Mutating a minibinder against TsaE

The target was the tRNA threonylcarbamoyladenosine biosynthesis protein TsaE from a Gemmatimonadota bacterium.

Target sequence: MYFPNQGIDGVSQEQLKLDEQGLREWGRWIGQTLKPPAVLGLVGSLGAGKSVLARAIGEGAGVEVTMPSPSFNLVFRYEADEGYEVVHLDLYRIESPDDLWELGWNELGAENEIIIVEWPEQAFGLMPPDHWLIHLTVIPESIELRDVRVEKIGSPNELVAFPISSSER

Starting sequence of the 77-residue minibinder: FRLPSEERRREIEAAVEREIEAYREFVASGRSRSIADRKEYREEMAEASSRLKEEMEMTPDDLIYFSLVYQRRLARV

Here is the predicted structure of the unmutated complex.
């Protein structure tokens, strides 16, 4: 299942308000269904749920270790089911193109990788040409909820939609 | 970022082509199907990349240009 085209141009609509449990459920489905190669950029303020979603994606892909929150500009690689890898990066502390180079940025995007990038806006415009951006916005009136907006860049592999939203279409 | 000079771009593109050729060989050998072999390849490429940056005295703009060209050409592999 992928995000249906409804109303304006295939962006899921008003059913993408998710709490932490919803993010975990959706993340697990993404991990179960997204085919490598794939690149997901997670956009949102500190505490918006980016790491929660990233961990859930790893769980759904069969990563057996708990994925830590990156504390530095480090690359974490995990074996997934079916022999591919989940690659998790947090670019919050990236300050220069040199920092990206030292991460091994150019080696990302191999056929057998699902890449999850937190703070993709810190990549100096060097996100791979085919990727998804997932925007998580805190809702001031309901601080436990996130507005979730999904943006397709180029021609990435299909991204599953959250089923509760799909059931109302 | 600022686009490097035409002469510098040609130098960077030649270096990109050499790395793309190494990747093509890695894939063609069948080694890319193994997690262990992918790890070994990445370690070799990290060393090569560090040496390249030093040898070419790459500026931040050179690094951006290299990465943009590399990503574009890698999509063809």
């Amino acid at each position: 299942m992928y995000f249906p085209n409804q109303g304006i141009d295939g962006v899921s609509q008003e059913q993408l308000k998710l709490d932490e449990q919803g993010l975990r459920e959706w993340g697990r489905w993404i991990g179960q269904t997204l085919k490598p190669p794939a690149v997901l950029g997670l956009v949102g303020s500190l505490g918006a749920g980016k790491s929660v979603l990233a961990r859930a994606i790893g769980e759904g892909a069969g990563v057996e270790v708990t994925m830590p929150s990156p504390s530095f500009n480090l690359v974490f690689r995990y074996e997934a089911d079916e022999g591919y890898e989940v690659v998790h990066l947090d670019l919050y502390r990236i300050e220069s193109p040199d920092d990206l180079w030292e991460l091994g940025w150019n080696e990302l995007g191999a056929e057998n990788e699902i890449i999850i990038v937190e703070w993709p806006e810190q990549a100096f415009g060097l996100m791979p040409p085919d990727h998804w951006l997932i925007h998580l916005t805190v809702i001031p009136e309901s601080i436990e909820l996130r507005d979730v907006r999904v943006e397709k860049i180029g021609s990435p592999n299909e991204l599953v939609a959250f089923p509760i939203s799909s059931s109302e279409r | 970022f600022r686009l490097p000079s035409e002469e510098r771009r040609r130098e960077i593109e030649a270096a990109v082509e050499r790395e793309i050729e190494a990747y093509r060989e890695f894939v063609a050998s069948g080694r890319s199907r193994s997690i262990a072999d992918r790890k070994e390849y990445r370690e070799e490429m990290a060393e090569a990349s560090s040496r390249l940056k030093e040898e070419m005295e790459m500026t931040p703009d050179d690094l951006i240009y290299f990465s943009l060209v590399y990503q574009r050409r890698l999509a063809r592999v």

All structures and outcomes here were computed, not measured in an assay.

The first mutant was R38N. In the starting design, the initial parent sequence, R38 on binder helix 2 formed a salt bridge with target E85, hydrogen-bonded to the backbone of G83 and rested against N112. The mutant came out far behind in the prediction and could not be placed reliably on the target. Asparagine, short and neutral, probably could neither span the gap nor pair with the acid.

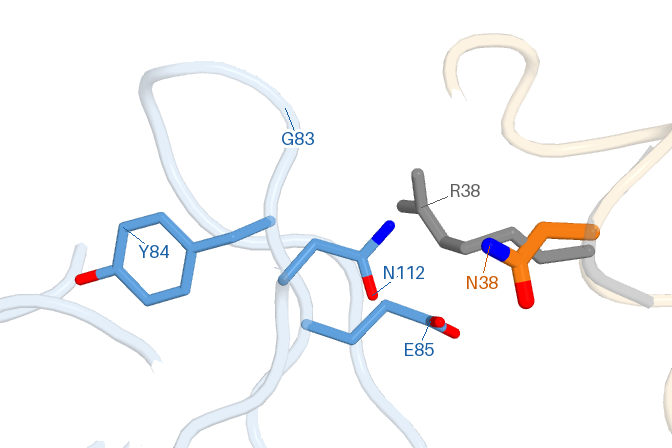
R38N on the parent's pose, with the old side chain gray, the new one orange and target G83, Y84, E85 and N112 blue. In every panel, a dashed line is a polar contact in that particular model; the text goes by what most predictions agree on, which may be fewer bonds.

P60S/I64Q changed two residues on binder helix 3. Both had touched target P97, and I64 also met L126. This pair fell far behind too, with no dependable bound arrangement. A polar glutamine may have suited the nonpolar patch poorly, but its effect could not be separated from that of the serine.

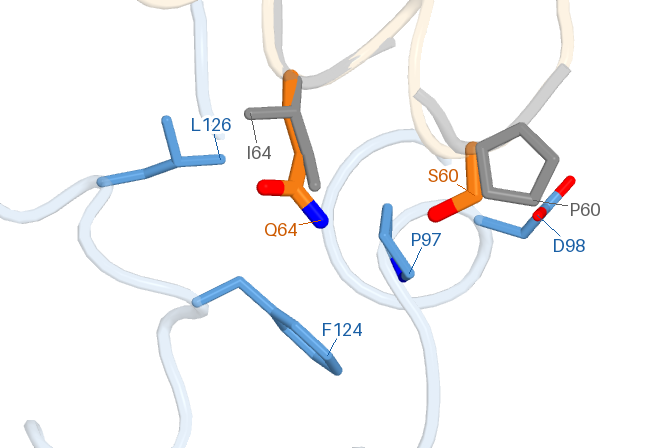
P60S/I64Q on the parent's pose, near target P97, D98, F124 and L126.

R38Q returned to the arginine that reached target G83, E85 and N112. The prediction put it far behind the parent sequence and left its placement uncertain. Glutamine is longer than asparagine, but it still lacks arginine's reach and charge, either of which may have mattered.

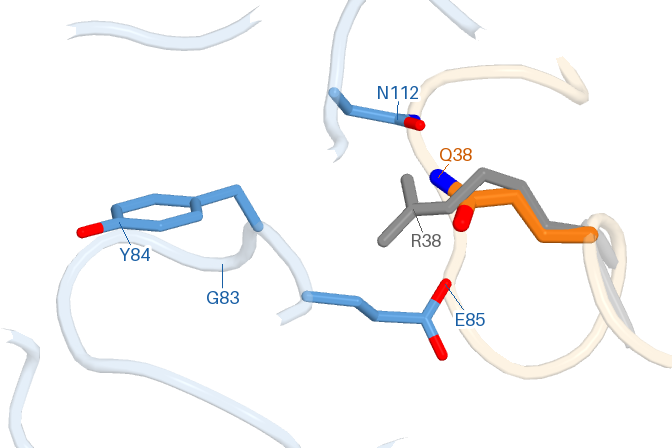
R38Q on the parent's pose, beside target G83, E85 and N112.

P60N replaced only the proline that lay against target P97 at the start of binder helix 3. It came out ahead in the prediction and became the parent sequence. N60 kept the P97 contact and added a hydrogen bond to the backbone of target D98. That bond was the likely benefit, since asparagine has a hydrogen-bond donor and proline has none.

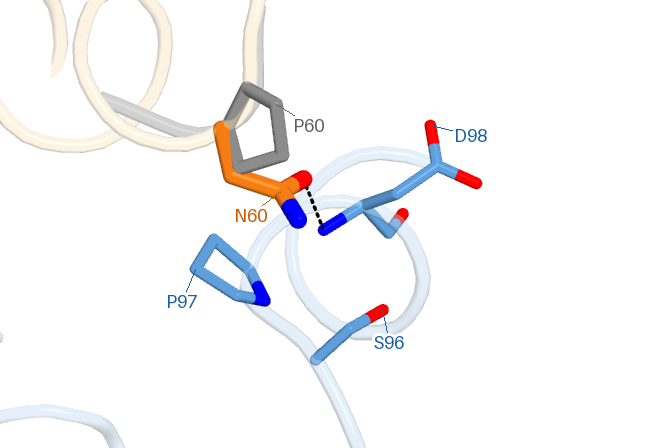
P60N beside target S96, P97 and D98.

L63H altered a helix 3 leucine that sat against target D98 and W101. The mutant finished far behind, and its contacts could not be trusted. Leucine offers a nonpolar surface to the tryptophan ring, and the flatter, more polar histidine probably fitted that space less well.

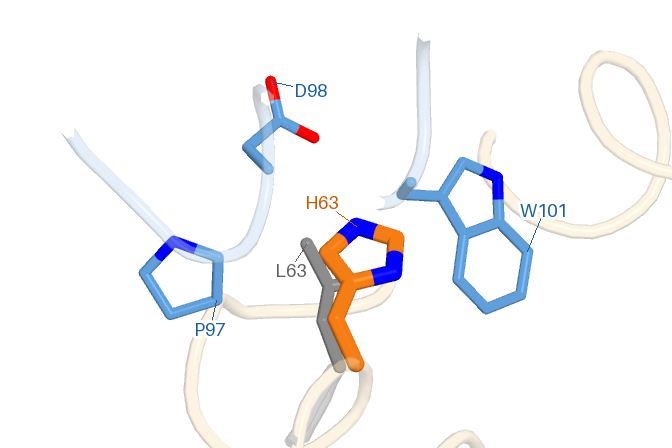
L63H with target P97, D98 and W101.

S67D lay one turn farther along helix 3, where the serine hydrogen-bonded to target N106 and touched L126. It came out far behind in the prediction, without a credible docked structure. Aspartate may have disrupted the hydrogen bond while pressing a negative charge against a leucine, on a target face already rich in acids.

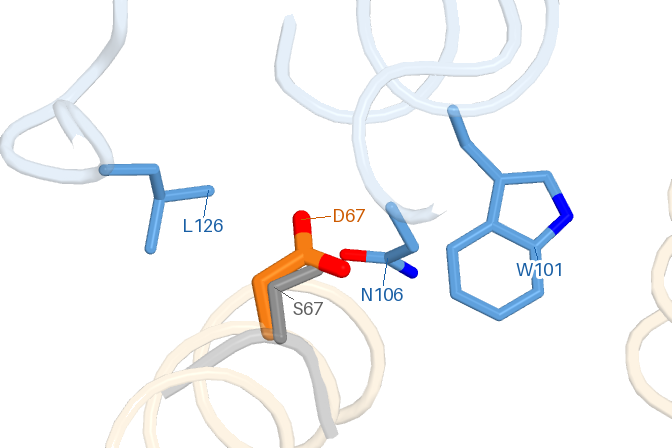
S67D on the parent's pose, near target W101, N106 and L126.

R38T put a small, branched residue in place of the arginine that engaged target G83, E85 and N112. It landed far behind, again with no reliable placement. Asparagine, glutamine and threonine had now fared alike, suggesting that polarity alone could not replace a long, positive side chain here.

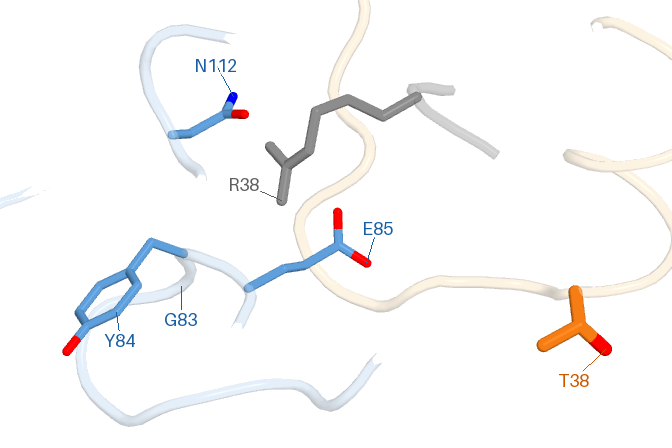
R38T on the parent's pose, facing target G83, E85 and N112.

R42M changed a helix 2 arginine with mixed surroundings: it formed a salt bridge with target E85 but also lay against the like-charged R77. The mutant trailed far behind in the prediction, and its binding mode was unresolved. Losing the salt bridge and the polar tip apparently cost more than any relief from repulsion was worth.

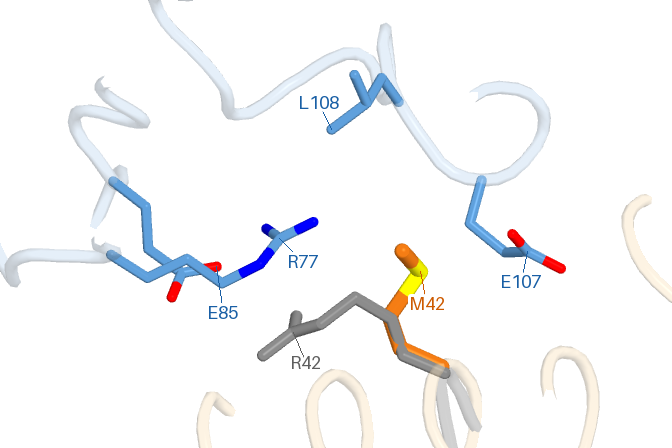
R42M on the parent's pose, among target R77, E85, E107 and L108.

S49R/I64V involved both interface helices. S49 on helix 2 touched target W101 and made a backbone hydrogen bond with it, while I64 met P97 and L126. The pair came out ahead and joined P60N in the parent sequence. R49 lay against target W101 and N106 and bonded to the N106 backbone, V64 kept both of isoleucine's partners, and binder A46 gained a backbone hydrogen bond with target E107. Arginine's reach toward an acidic region may have helped, though neither mutation was tested alone.

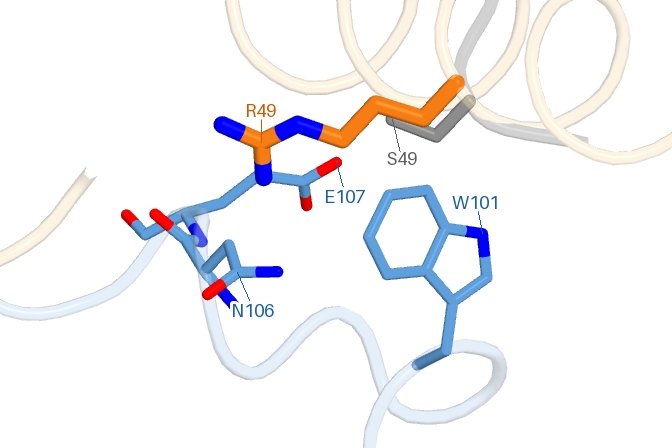
S49R with target W101, N106 and E107.

R49W/V64S revisited those positions, replacing the arginine beside target W101 and N106 and the valine beside P97 and L126. The prediction placed it far behind and gave no trustworthy complex. A rigid tryptophan might have crowded the site, serine might have left the nonpolar patch uncovered, or both.

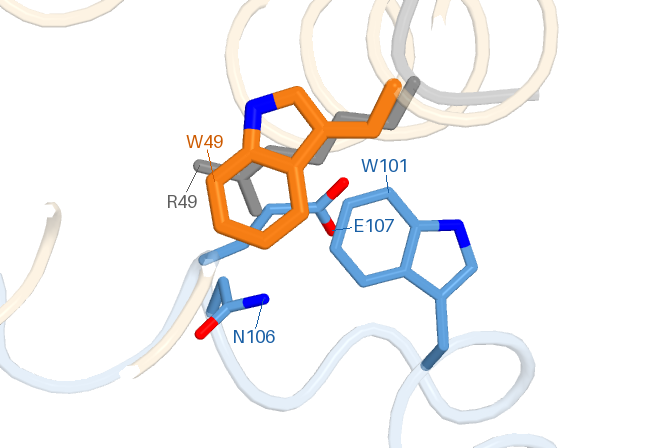
R49W on the parent's pose, near target W101, N106 and E107.

L74K changed a leucine late in helix 3 that only grazed target L108 and G109. This mutant came out ahead in the prediction and was carried forward. K74 hydrogen-bonded to the backbones of target N106 and L108, probably helping because its amine could satisfy carbonyl oxygens that leucine could not. Elsewhere, binder S32 gained a hydrogen bond to target E111, I35 met G83 and M45 met E107. In exchange, binder R38 lost contact with target N112, and the bonds from A46 to E107 and from R49 to N106 disappeared.

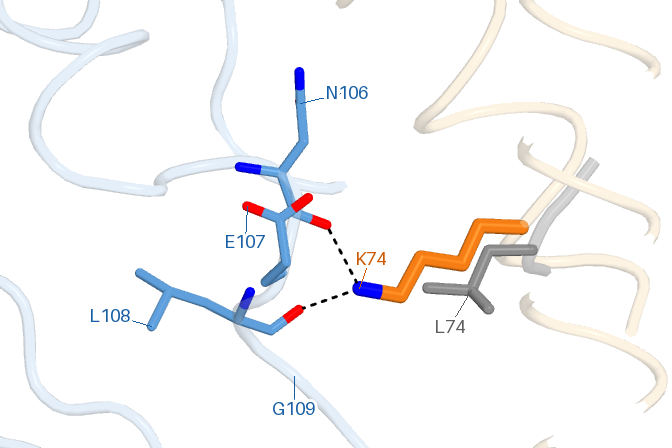
L74K alongside target N106, E107, L108 and G109.

A75L enlarged the neighboring alanine, which rested on target P129. It came out about level with the parent sequence and was not kept. L75 still touched P129. Binder S32 and L52 gained packing against target E111 and W101 respectively, while binder Q71 lost a hydrogen bond to N106, so gains and losses may have canceled.

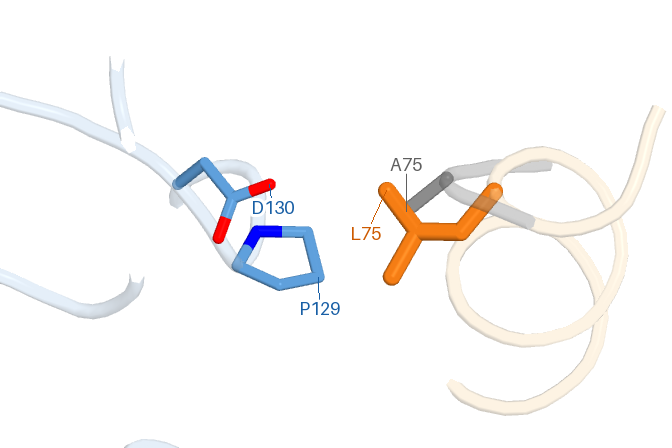
A75L next to target P129 and D130.

R33L altered a binder loop residue that scarcely reached target N112. The prediction was essentially unchanged, and the parent sequence stayed. Leucine made equally little contact, suggesting that this position contributed little to the interface.

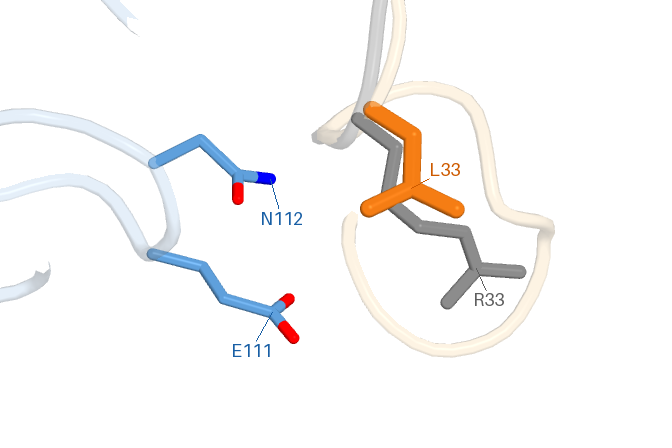
R33L near target E111 and N112.

I35V trimmed a helix 2 isoleucine that lay across target E79, G83 and E85. The mutant finished roughly even and was not adopted. Valine retained only the E85 contact, so the other packing was probably dispensable.

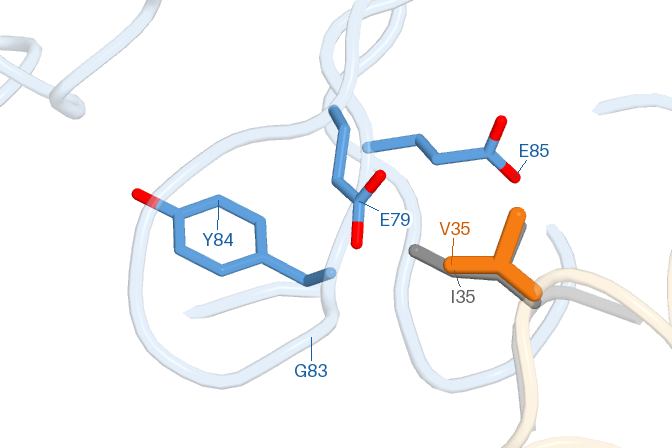
I35V with target E79, G83, Y84 and E85.

R33H placed histidine at the loop position where arginine brushed target N112. It came out about level in the prediction, leaving R33 in place. H33 formed a hydrogen bond to N112, but such a bond at the edge of an interface may do little more than replace one with water.

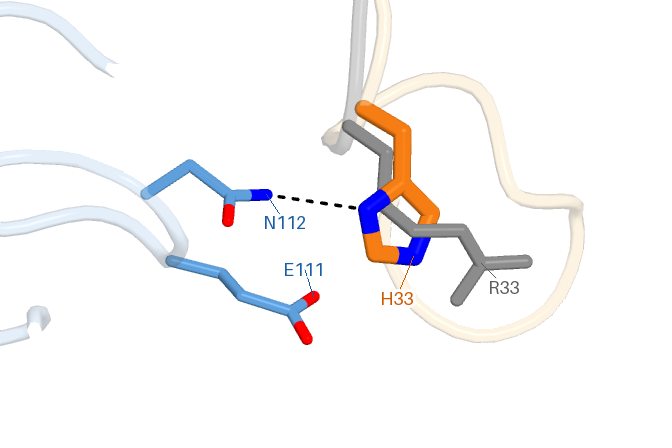
R33H beside target E111 and N112.

K53V replaced a helix 2 lysine that formed salt bridges with target D98 and E102 and leaned on W101. The mutant came out behind and was dropped. Valine preserved the W101 contact, but the salt bridges vanished and binder M58 no longer touched W101. The lost charge pairing was the likeliest cause.

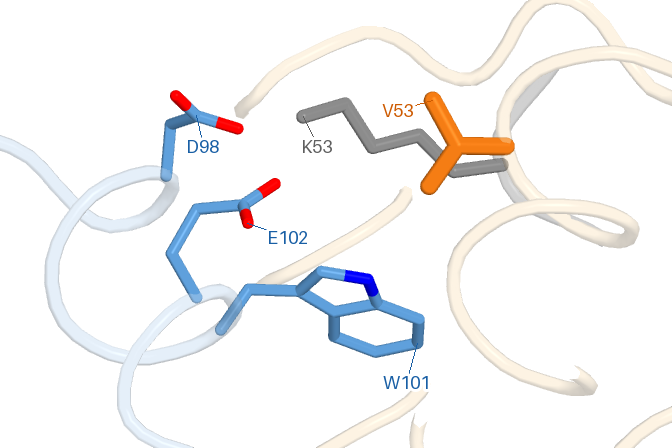
K53V facing target D98, W101 and E102.

F66M/R72S changed two helix 3 residues: F66 sat against target W101, and R72 only skimmed P129. The pair fell far behind in the prediction. M66 still met W101, while S72 had no consistent partner. Binder V64 regained contact with target L126, but M58 lost W101 and Q71 lost its hydrogen bond to N106. Losing an aromatic ring or a positive charge could have contributed, although these modest contact changes did not clearly explain so large a drop.

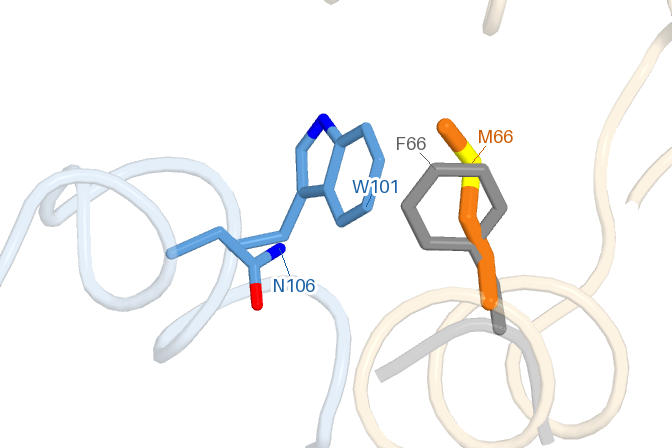
F66M with target W101 and N106.

The best design overall carried S49R/P60N/I64V/L74K. It came out far ahead of the starting design in the prediction, with a confidently modelled interface.

Final sequence: FRLPSEERRREIEAAVEREIEAYREFVASGRSRSIADRKEYREEMAEARSRLKEEMEMTNDDLVYFSLVYQRRKARV

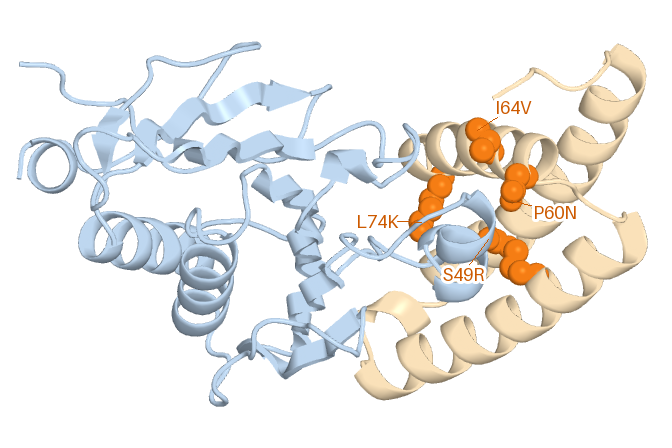
The whole final complex, with the target pale blue, the binder pale orange and the side chains that differ from the start as orange spheres.

The predictions favored long, positive side chains along binder helix 2, facing a largely acidic target surface. In the final model, R38 paired with target E85, R49 with E107, and K53 with D98 and E102. Arginine was also preferred to methionine at position 42, although it sat near target R77 and its salt bridge was absent from the final model.

Around target W101, P97 and L126, the favored surface was mostly nonpolar: binder M58, L63 and F66 against the tryptophan, isoleucine or valine at 64 against the proline, and L68 against the leucine. Of these, only position 63 was tested alone. Beside them, the predictions favored hydrogen-bond donors, with N60 and K74 reaching the target backbone and a small, neutral S67 bonding to N106. Binder positions 33, 35 and 75 tolerated the mutations tried, without gain.

The changes to avoid, by these predictions, were neutral replacements at binder positions 38, 42 and 53, histidine at 63 and an acid at 67. Polar residues at 64, tryptophan at 49 and F66M/R72S also looked unfavorable, though that evidence came only from double mutants.